# Editing an antibody Fv against a cupin domain-containing protein

The target is a cupin domain-containing protein from Alphaproteobacteria, and the sequence used may cover only one domain of it.

Target sequence: MSKNASMKSTPKQASTEVSNPASADLWLGLQVRAMRKSAGLSLKELAEKAGLSIGMISQIERGAASPSIRSLRQISEALKVPTSLFFQEGDIPPANEIGRIVRNNARRIMMLRQNGVSKELLTPDFSGTVELLLIRLEPGGTSGPEYYTHKGEEAGLVLCGAIKLWVEEDSYILKAGDSFRFKSTLPHRYCSASDEVTEVLWVDTPPYY

Starting Fv: VH: DVQLKQSGPGLVQPSQSLSITCTVSGFSLTKFNVHWVRQSPGKGLEWLGVIFFSGSTKYNAAFISRLTISKDNSKSQVFFKMNSLQANDTGIYYCGREGAPGEIDYWGQGTSVTVSS VL: DIQMTQTTSSLSASLGDRVTISCRASQDIYNFLNWYQQKPDGTVKLLIYYAKNLFSGVPSRFSGSGSGTDYSLTISNLEQEDIATYFCQQSASTPYTFGGGTKLEIK

Co-folded model of the target and the binder:
């Protein structure tokens, strides 16, 4: 037993349950489908508004594909919903921790399985001026082939593994202990540069999600 | 259905220019980088350059003085022009799309170029 | 610039054989190593990206391995359609660079 690994709440148990690849892709797809239907949009209409192909939207909704970071933003904008709706819920914190503390077994998680990326929200919610994420990349994990932008500034620290980061026309391979900062309005993307799991502590201001 | 279709002349006179058009479908040139690679009998595969989603370019230093890559996003076309061709420029010229980790995931069919007198 | 070396320029094998093609980089390329197949008609297709990932639609008899500076492509159960030249290529930094190629012939 060792830890309370059984519920969804132990450090490893919660991460493992949320990281189930088939369940995470399907869960995300069902969220997109539910929001699309709630907005009264056909697959074609959502595809047009998001600037994506009908096939791509259909695959995402069925859990057959994971969206890139850029595509997720485009879908969210087309549906007029915050991307925060695509983070799975964690355990409810004690009253005195609400809005301040996030325990490692209660993080909200977004899984982009086919991209080999997971994002754990380390700040209590999306309402502050600072957003802290743990970005985990499997070998071959990627934000997607498309560059993306958003308002603000971001910084990070590689905790383990290595990441390749593109900013505009330049790219950098950053190893454990290396850090970065850039204006988020510059086109950027990233992928794993390691054959082991890569973890990056990532800060956005203002929150991207 | 990602496709890159190439056109352009197959036979070029010495010291003249080579022009190849790469017409893409299934993706947007405003979102993806496109690379150019050639294969020659003497040097194998050589990377020639890239045009970024933004329209900016990077060229292999060996070709920068005579190579121009440009594009028209609305027509989904990438243009390759190389001046002052010589016999050792004979080969097959390819365009290709950059994938997520930076690989060239989809290739054009190639344009065979012969530089002869 | 990162130099890519394929020391075997041609390889002859029988149908059903297992072959391994090696590739070495002049410096660590952090698994940004890709394998391409060029058919005799000049058609080029991606096989393996990021050292070990099989590209969509590529038969599972193709596999990649390696890390750091040393990488390999393995083809199991050779088939007639595998007659081709195989190139490794690094995408860690520009300029992208290719190995010299390994031409596979079937006896």

The site combines strand residues, including K164, W166, I173, K175 and R189, with loops around G140–Y147, E168–E169 and A193–D195. Binder residues always carry VH or VL and are numbered sequentially along each chain; all other residues are the target's. Every structure and binding outcome here is computed, and none is measured. Each variant is made from, and compared with, the incumbent, the best design so far.

## Variant 1

Due to VH K31→D and VL Y30→A, the predicted interaction is severely undermined. In the incumbent, VH K31 lies against E146, near the like-charged R70, while VL Y30 covers I173, K175 and A193. The variant cannot be placed reliably on the target. Aspartate may repel E146, and alanine gives up a broad ring, but the two effects are not separable.

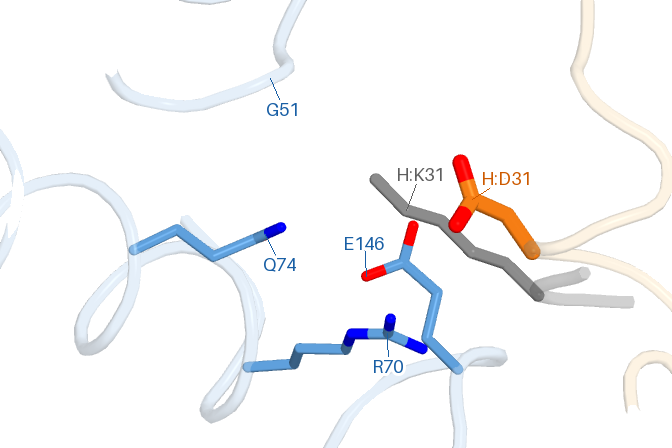
VH K31→D overlaid on the incumbent's pose near R70, Q74 and E146, with the old side chain gray, the new one orange and target residues blue. In every panel, a dashed line is a polar contact in that particular model; a bond that most other predictions lack is treated as absent in the text.

## Variant 2

The VH F32→D variant is a drop, predicted to bind far worse. The CDR-H1 phenylalanine rests on P145 and E146, and with aspartate no dependable binding mode emerges. The edit probably costs twice, removing a nonpolar partner for the proline and putting negative charge beside a glutamate.

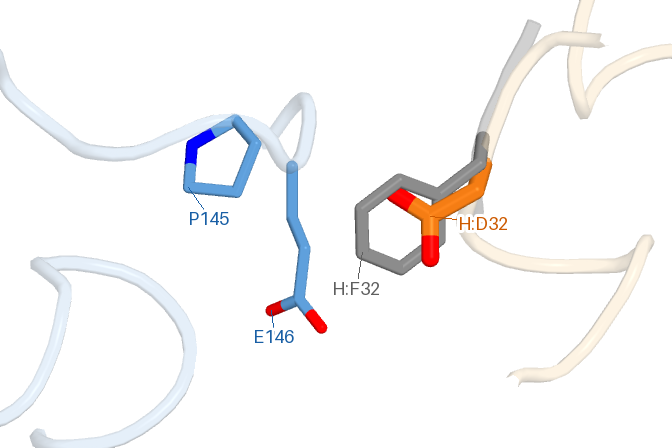
VH F32→D overlaid on the incumbent's pose beside P145 and E146.

## Variant 3

VL Y30→D with VL Y50→G is likely, relative to the incumbent, very detrimental to binding. VL Y50 in CDR-L2 touches P139, G140, S192 and A193, and hydrogen-bonds to the S192 side chain and the backbone of S192–S194. Glycine has no side chain to do this, and VL Y30 loses its ring too. The variant's placement is uncertain, and either loss could be responsible.

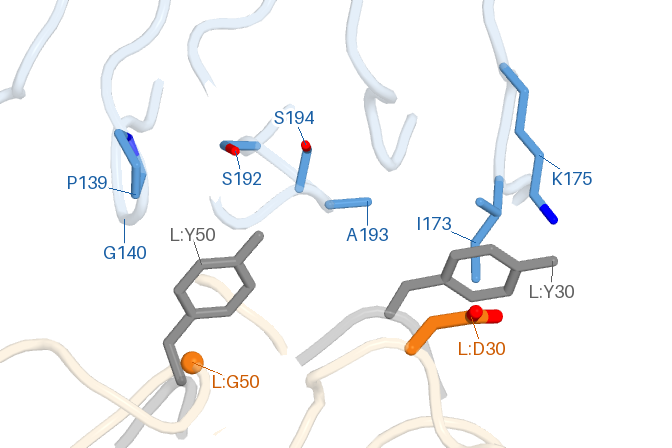
VL Y50→G and VL Y30→D with P139, G140, I173, K175 and S192–S194.

## Variant 4

Entry for VH F52→E. Predicted verdict: a badly impaired binder. The CDR-H2 ring lies against E169, and the variant yields no trustworthy complex. Replacing a neutral surface with a carboxylate next to another carboxylate plausibly trades packing for repulsion.

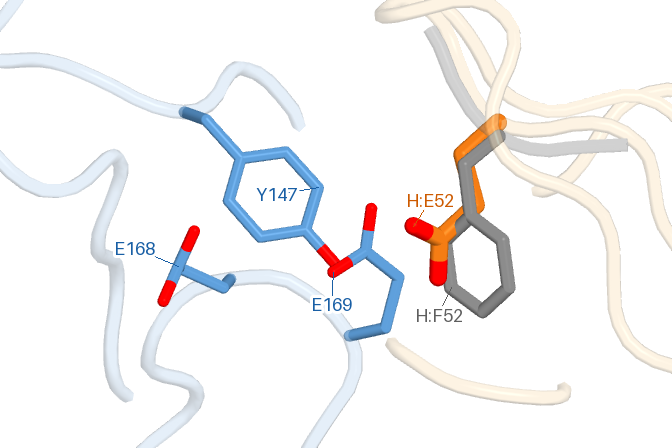
VH F52→E overlaid on the incumbent's pose near Y147, E168 and E169.

## Variant 5

Due to VH G102→A, the modelled interaction is undermined. This CDR-H3 glycine only grazes W166, whereas alanine presses against it. The added contact does not explain the decline; the loop may need glycine's backbone freedom or lack room for a methyl group.

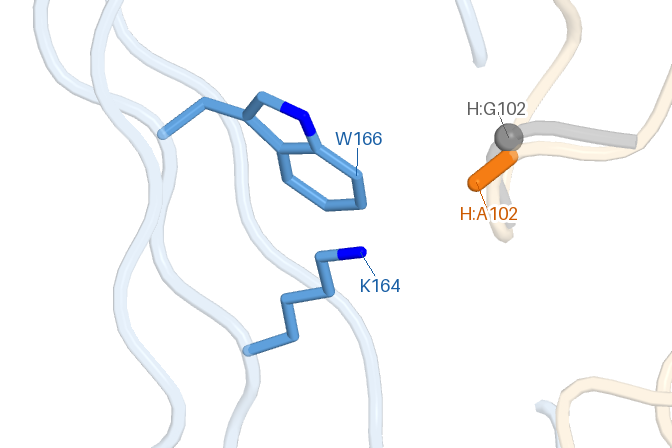
VH G102→A beside K164 and W166.

## Variant 6

The VL N31→L variant is a keeper, predicted to bind better. Asparagine in CDR-L1 hardly reaches S194 and D195, while leucine settles against both. Even a polar loop offers carbon atoms to pack against, and leucine probably covers them more fully. This variant becomes the incumbent.

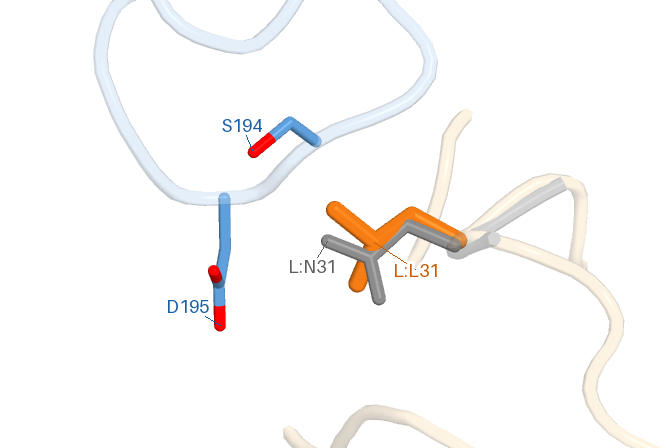
VL N31→L beside S194 and D195.

## Variant 7

VH N33→W with VL Y30→F is likely very detrimental to binding. Tryptophan touches Y147, W166 and E169, but the asparagine's hydrogen bond to Y147 disappears, and VH K31 loses contact with E146. VL F30 keeps the tyrosine's three neighbours. The contacts suggest that bulk at VH 33 disturbs CDR-H1, although the missing VL hydroxyl may also matter.

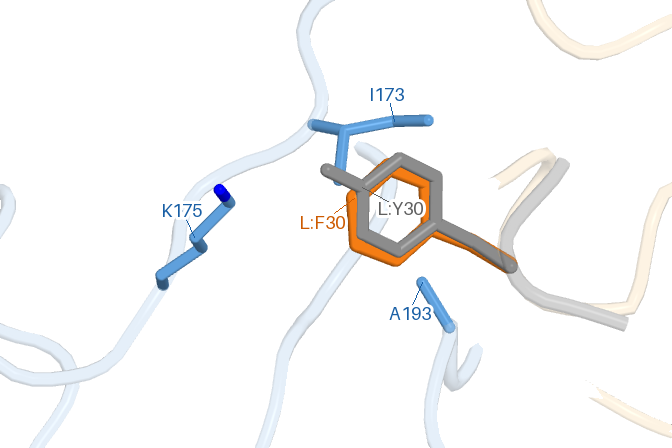
VL Y30→F with I173, K175 and A193.

## Variant 8

Entry for VH S54→L with VL L31→E. Predicted verdict: a severely impaired binder. The serine hydrogen-bonds to E169, which a leucine side chain cannot do. Glutamate brings negative charge to the position that rests on S194 and D195. Both are plausible liabilities, but the variant has no reliable pose and neither edit is isolated.

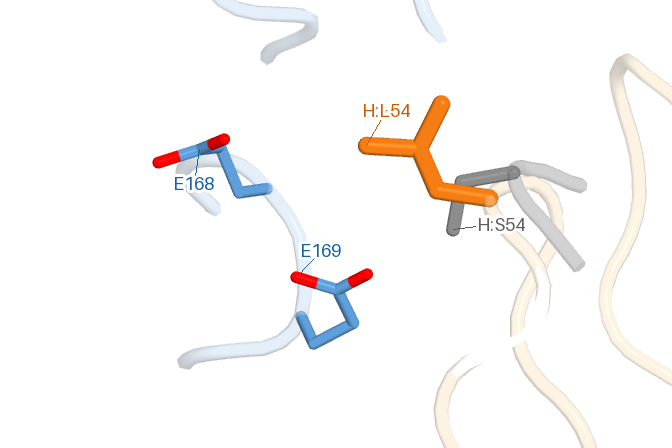
VH S54→L near E168 and E169.

## Variant 9

Due to VH N33→D, VH S54→N and VL L31→N, the predicted interaction is undermined. VH D33 keeps the hydrogen bond to Y147, leans on its ring and adds a salt bridge to R189. VH N54 still bonds to E169, and VH F53 gains contact with E168, but VH S56 loses its E169 bond. The restored VL N31 hydrogen-bonds to D195 in place of leucine's packing. Undoing variant 6 probably accounts for part of the decline.

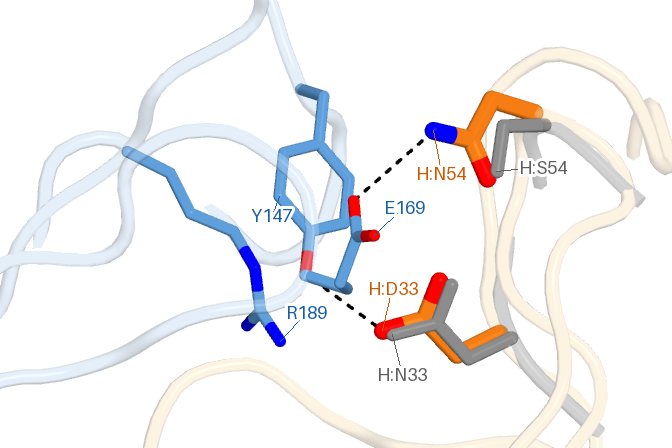
VH N33→D and VH S54→N with Y147, E169 and R189.

## Variant 10

The variant with VH K31→M, VL Y30→N and VL S91→N is a drop, predicted to bind far worse. It removes the positive charge beside E146 and the ring over I173, K175 and A193, and enlarges a CDR-L3 residue whose backbone bonds to K164. Its position on the target is unresolved, so the cause stays open.

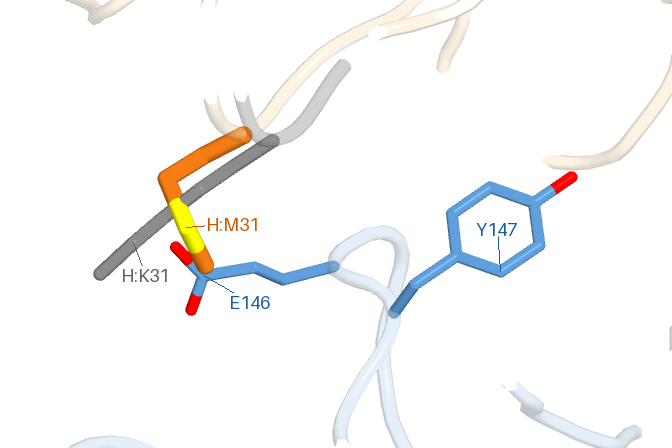
VH K31→M overlaid on the incumbent's pose beside E146 and Y147.

## Variant 11

VH S56→K with VH P101→F is likely beneficial for binding. Lysine turns serine's hydrogen bond with E169 into a salt bridge and stays in close contact. In CDR-H3, proline only skims W166 and C191, whereas phenylalanine spreads over G140, T142 and C191, small residues that leave room for a ring. VH F53 also picks up E168. Charge pairing and fuller packing may both help, and both edits enter the incumbent.

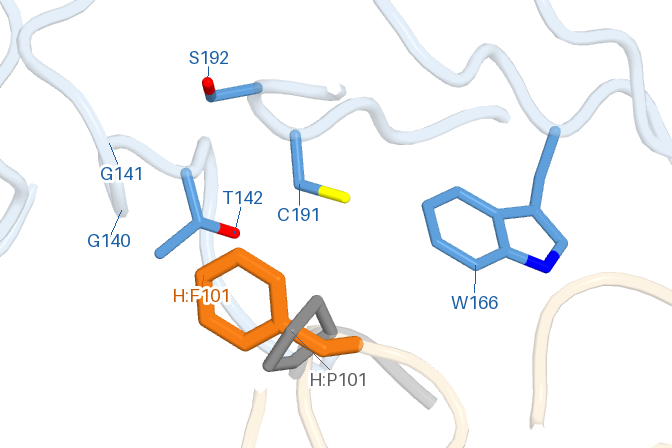
VH P101→F with G140–T142, W166, C191 and S192.

## Variant 12

Entry for VH F53→L with VH E98→T. Predicted verdict: a roughly equivalent binder. Leucine keeps Y147 and P187 but lets go of E168, and threonine gives up the R189 salt bridge. VH K56 loses its bridge to E169 and VL Y50 its packing with S192, while VH K58 gains a bridge to D170 and a bond to the E169 backbone. These shifts may offset one another. The incumbent stays.

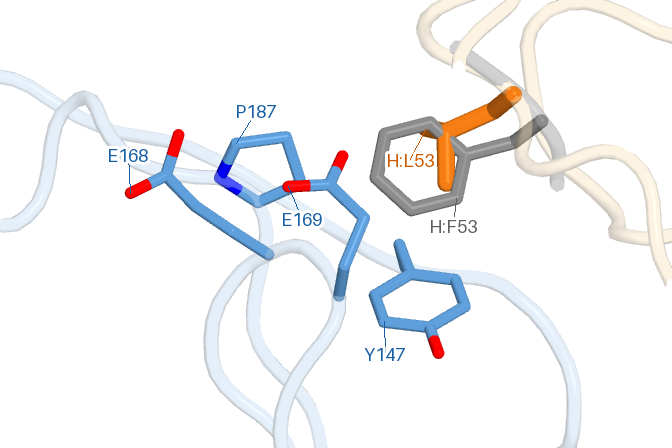
VH F53→L with Y147, E168, E169 and P187.

## Variant 13

Due to VH N33→D, VH F53→H and VL A92→V, the predicted interaction is reinforced. VH D33 hydrogen-bonds to Y147 and adds packing against it, this time without a bridge to R189. Histidine keeps Y147, E168 and P187, and its polar ring may suit the acidic neighbour. VL V92 preserves the backbone bond to K164. The contacts change too little to assign credit, and all three edits are carried forward.

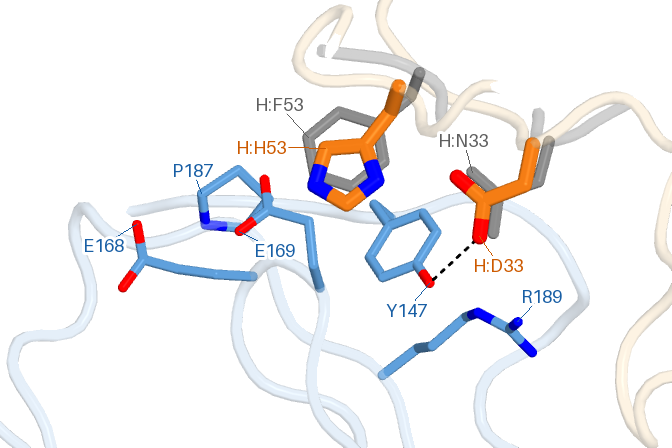
VH F53→H and VH N33→D with Y147, E168, E169, P187 and R189.

## Variant 14

The variant with VH D33→F, VH H53→Y and VL N53→H is a drop, predicted to bind worse. VH F33 touches Y147 without hydrogen-bonding to it, and VH K31 loses a salt bridge to E146 that the incumbent makes. VH Y53 keeps histidine's neighbours, and VL H53 adds only a faint touch on P139 and G140. As in variant 7, a ring at VH 33 coincides with weaker CDR-H1 polar contacts, a possible cause.

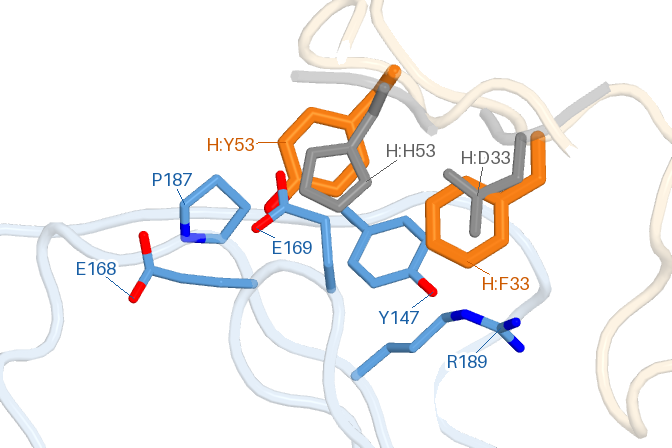
VH H53→Y and VH D33→F with Y147, E168, E169, P187 and R189.

## Variant 15

Combining VH K31→V, VH E98→F and VH F101→T is likely detrimental to binding. Valine touches R70 and E146 and keeps the backbone bond with Y147, but cannot form the salt bridge. VH F98 exchanges the R189 bridge for packing against W166 and R189, and VH T101 reaches only C191. Elsewhere, VH A100 loses G144 and VL Y30 a hydrogen bond to K175, while VL Y50 gains P139. The new packing apparently cannot repay these losses.

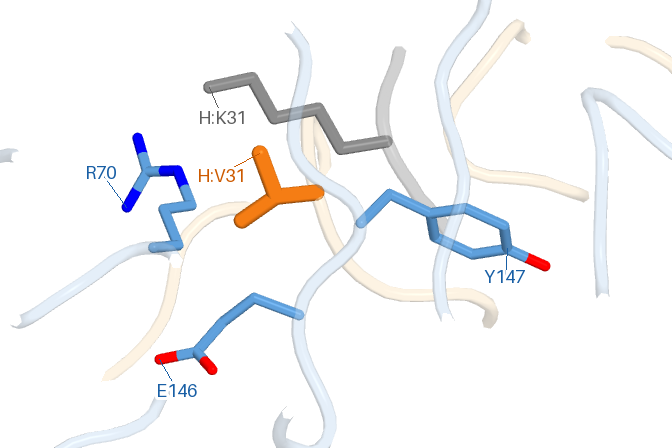
VH K31→V with R70, E146 and Y147.

## Variant 16

Entry for VH A100→W. Predicted verdict: a greatly impaired binder. Alanine fits against T142, G144 and P145, with its backbone bonded to R189. Tryptophan keeps all of this except G144, and VL V92 gains I173. Such modest changes do not explain so large a decline; the indole may be too bulky for a snug position.

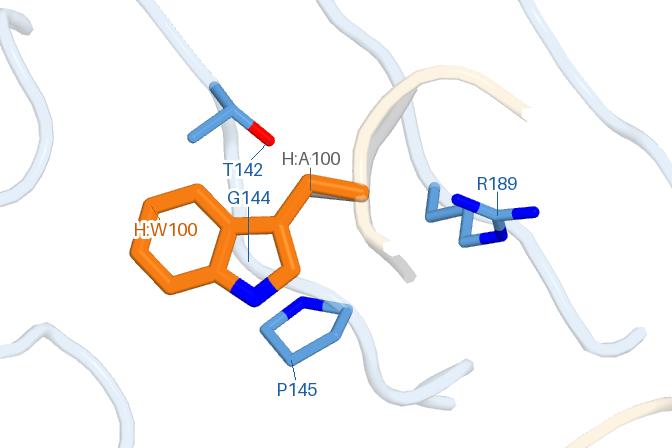
VH A100→W with T142, G144, P145 and R189.

## Variant 17

Due to VH K31→R, the predicted interaction is essentially undisturbed. Arginine keeps the E146 salt bridge and the backbone bond with Y147. It also reaches R70, where extra packing may be cancelled by repulsion between like charges. The incumbent keeps its lysine.

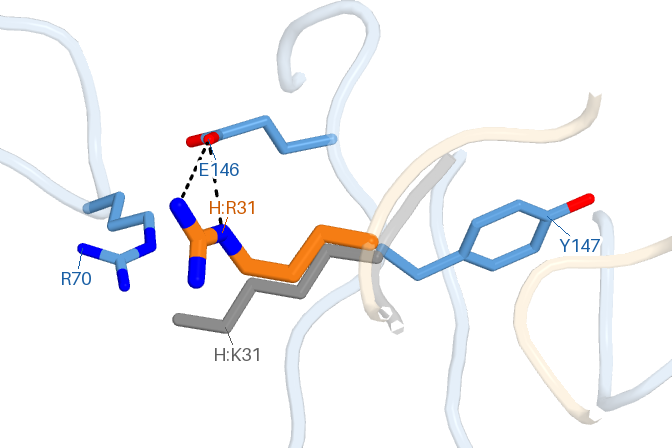
VH K31→R with R70, E146 and Y147.

## Final design

The best design is variant 13, which carries VH N33→D, VH F53→H, VH S56→K, VH P101→F, VL N31→L and VL A92→V. It is predicted to bind far better than the starting Fv, with a confidently modelled interface.

Final Fv: VH: DVQLKQSGPGLVQPSQSLSITCTVSGFSLTKFDVHWVRQSPGKGLEWLGVIFHSGKTKYNAAFISRLTISKDNSKSQVFFKMNSLQANDTGIYYCGREGAFGEIDYWGQGTSVTVSS VL: DIQMTQTTSSLSASLGDRVTISCRASQDIYLFLNWYQQKPDGTVKLLIYYAKNLFSGVPSRFSGSGSGTDYSLTISNLEQEDIATYFCQQSVSTPYTFGGGTKLEIK

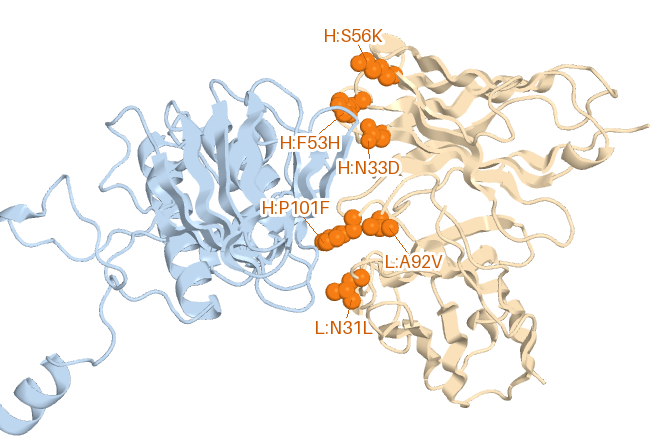
The whole final complex, with the target pale blue, the binder pale orange and side chains that differ from the start as orange spheres.

## What this target wants

The predictions favor rings at VH 32, against P145 and E146, and at VH 52, against E169; an acid at either position alone is very costly. Around these glutamates they favor lysine or arginine at VH 31, a hydrogen-bond donor at VH 54 and lysine at VH 56. Y147 appears to prefer a small hydrogen-bonding partner at VH 33, with large rings best avoided. VH 53 seems more tolerant, and histidine there belongs to the best combination.

In CDR-H3, the models favor alanine at VH 100 and glycine at VH 102, where added bulk hurts, and phenylalanine at VH 101 over G140, T142 and C191. VH E98 pairs with R189, though one variant loses that bridge at no net cost.

On VL, the predictions favor leucine at VL 31 against S194 and D195. They also support keeping VL Y30 over I173 and K175 and VL Y50 along S192–S194, although neither is tested alone. VL F32 covers K164, C191 and A193, and the backbones of VL 91 and VL 92 hold K164. Overall, the models favor filling loosely contacted surface while preserving existing rings and hydrogen bonds, and avoiding bulk where the fit is already close.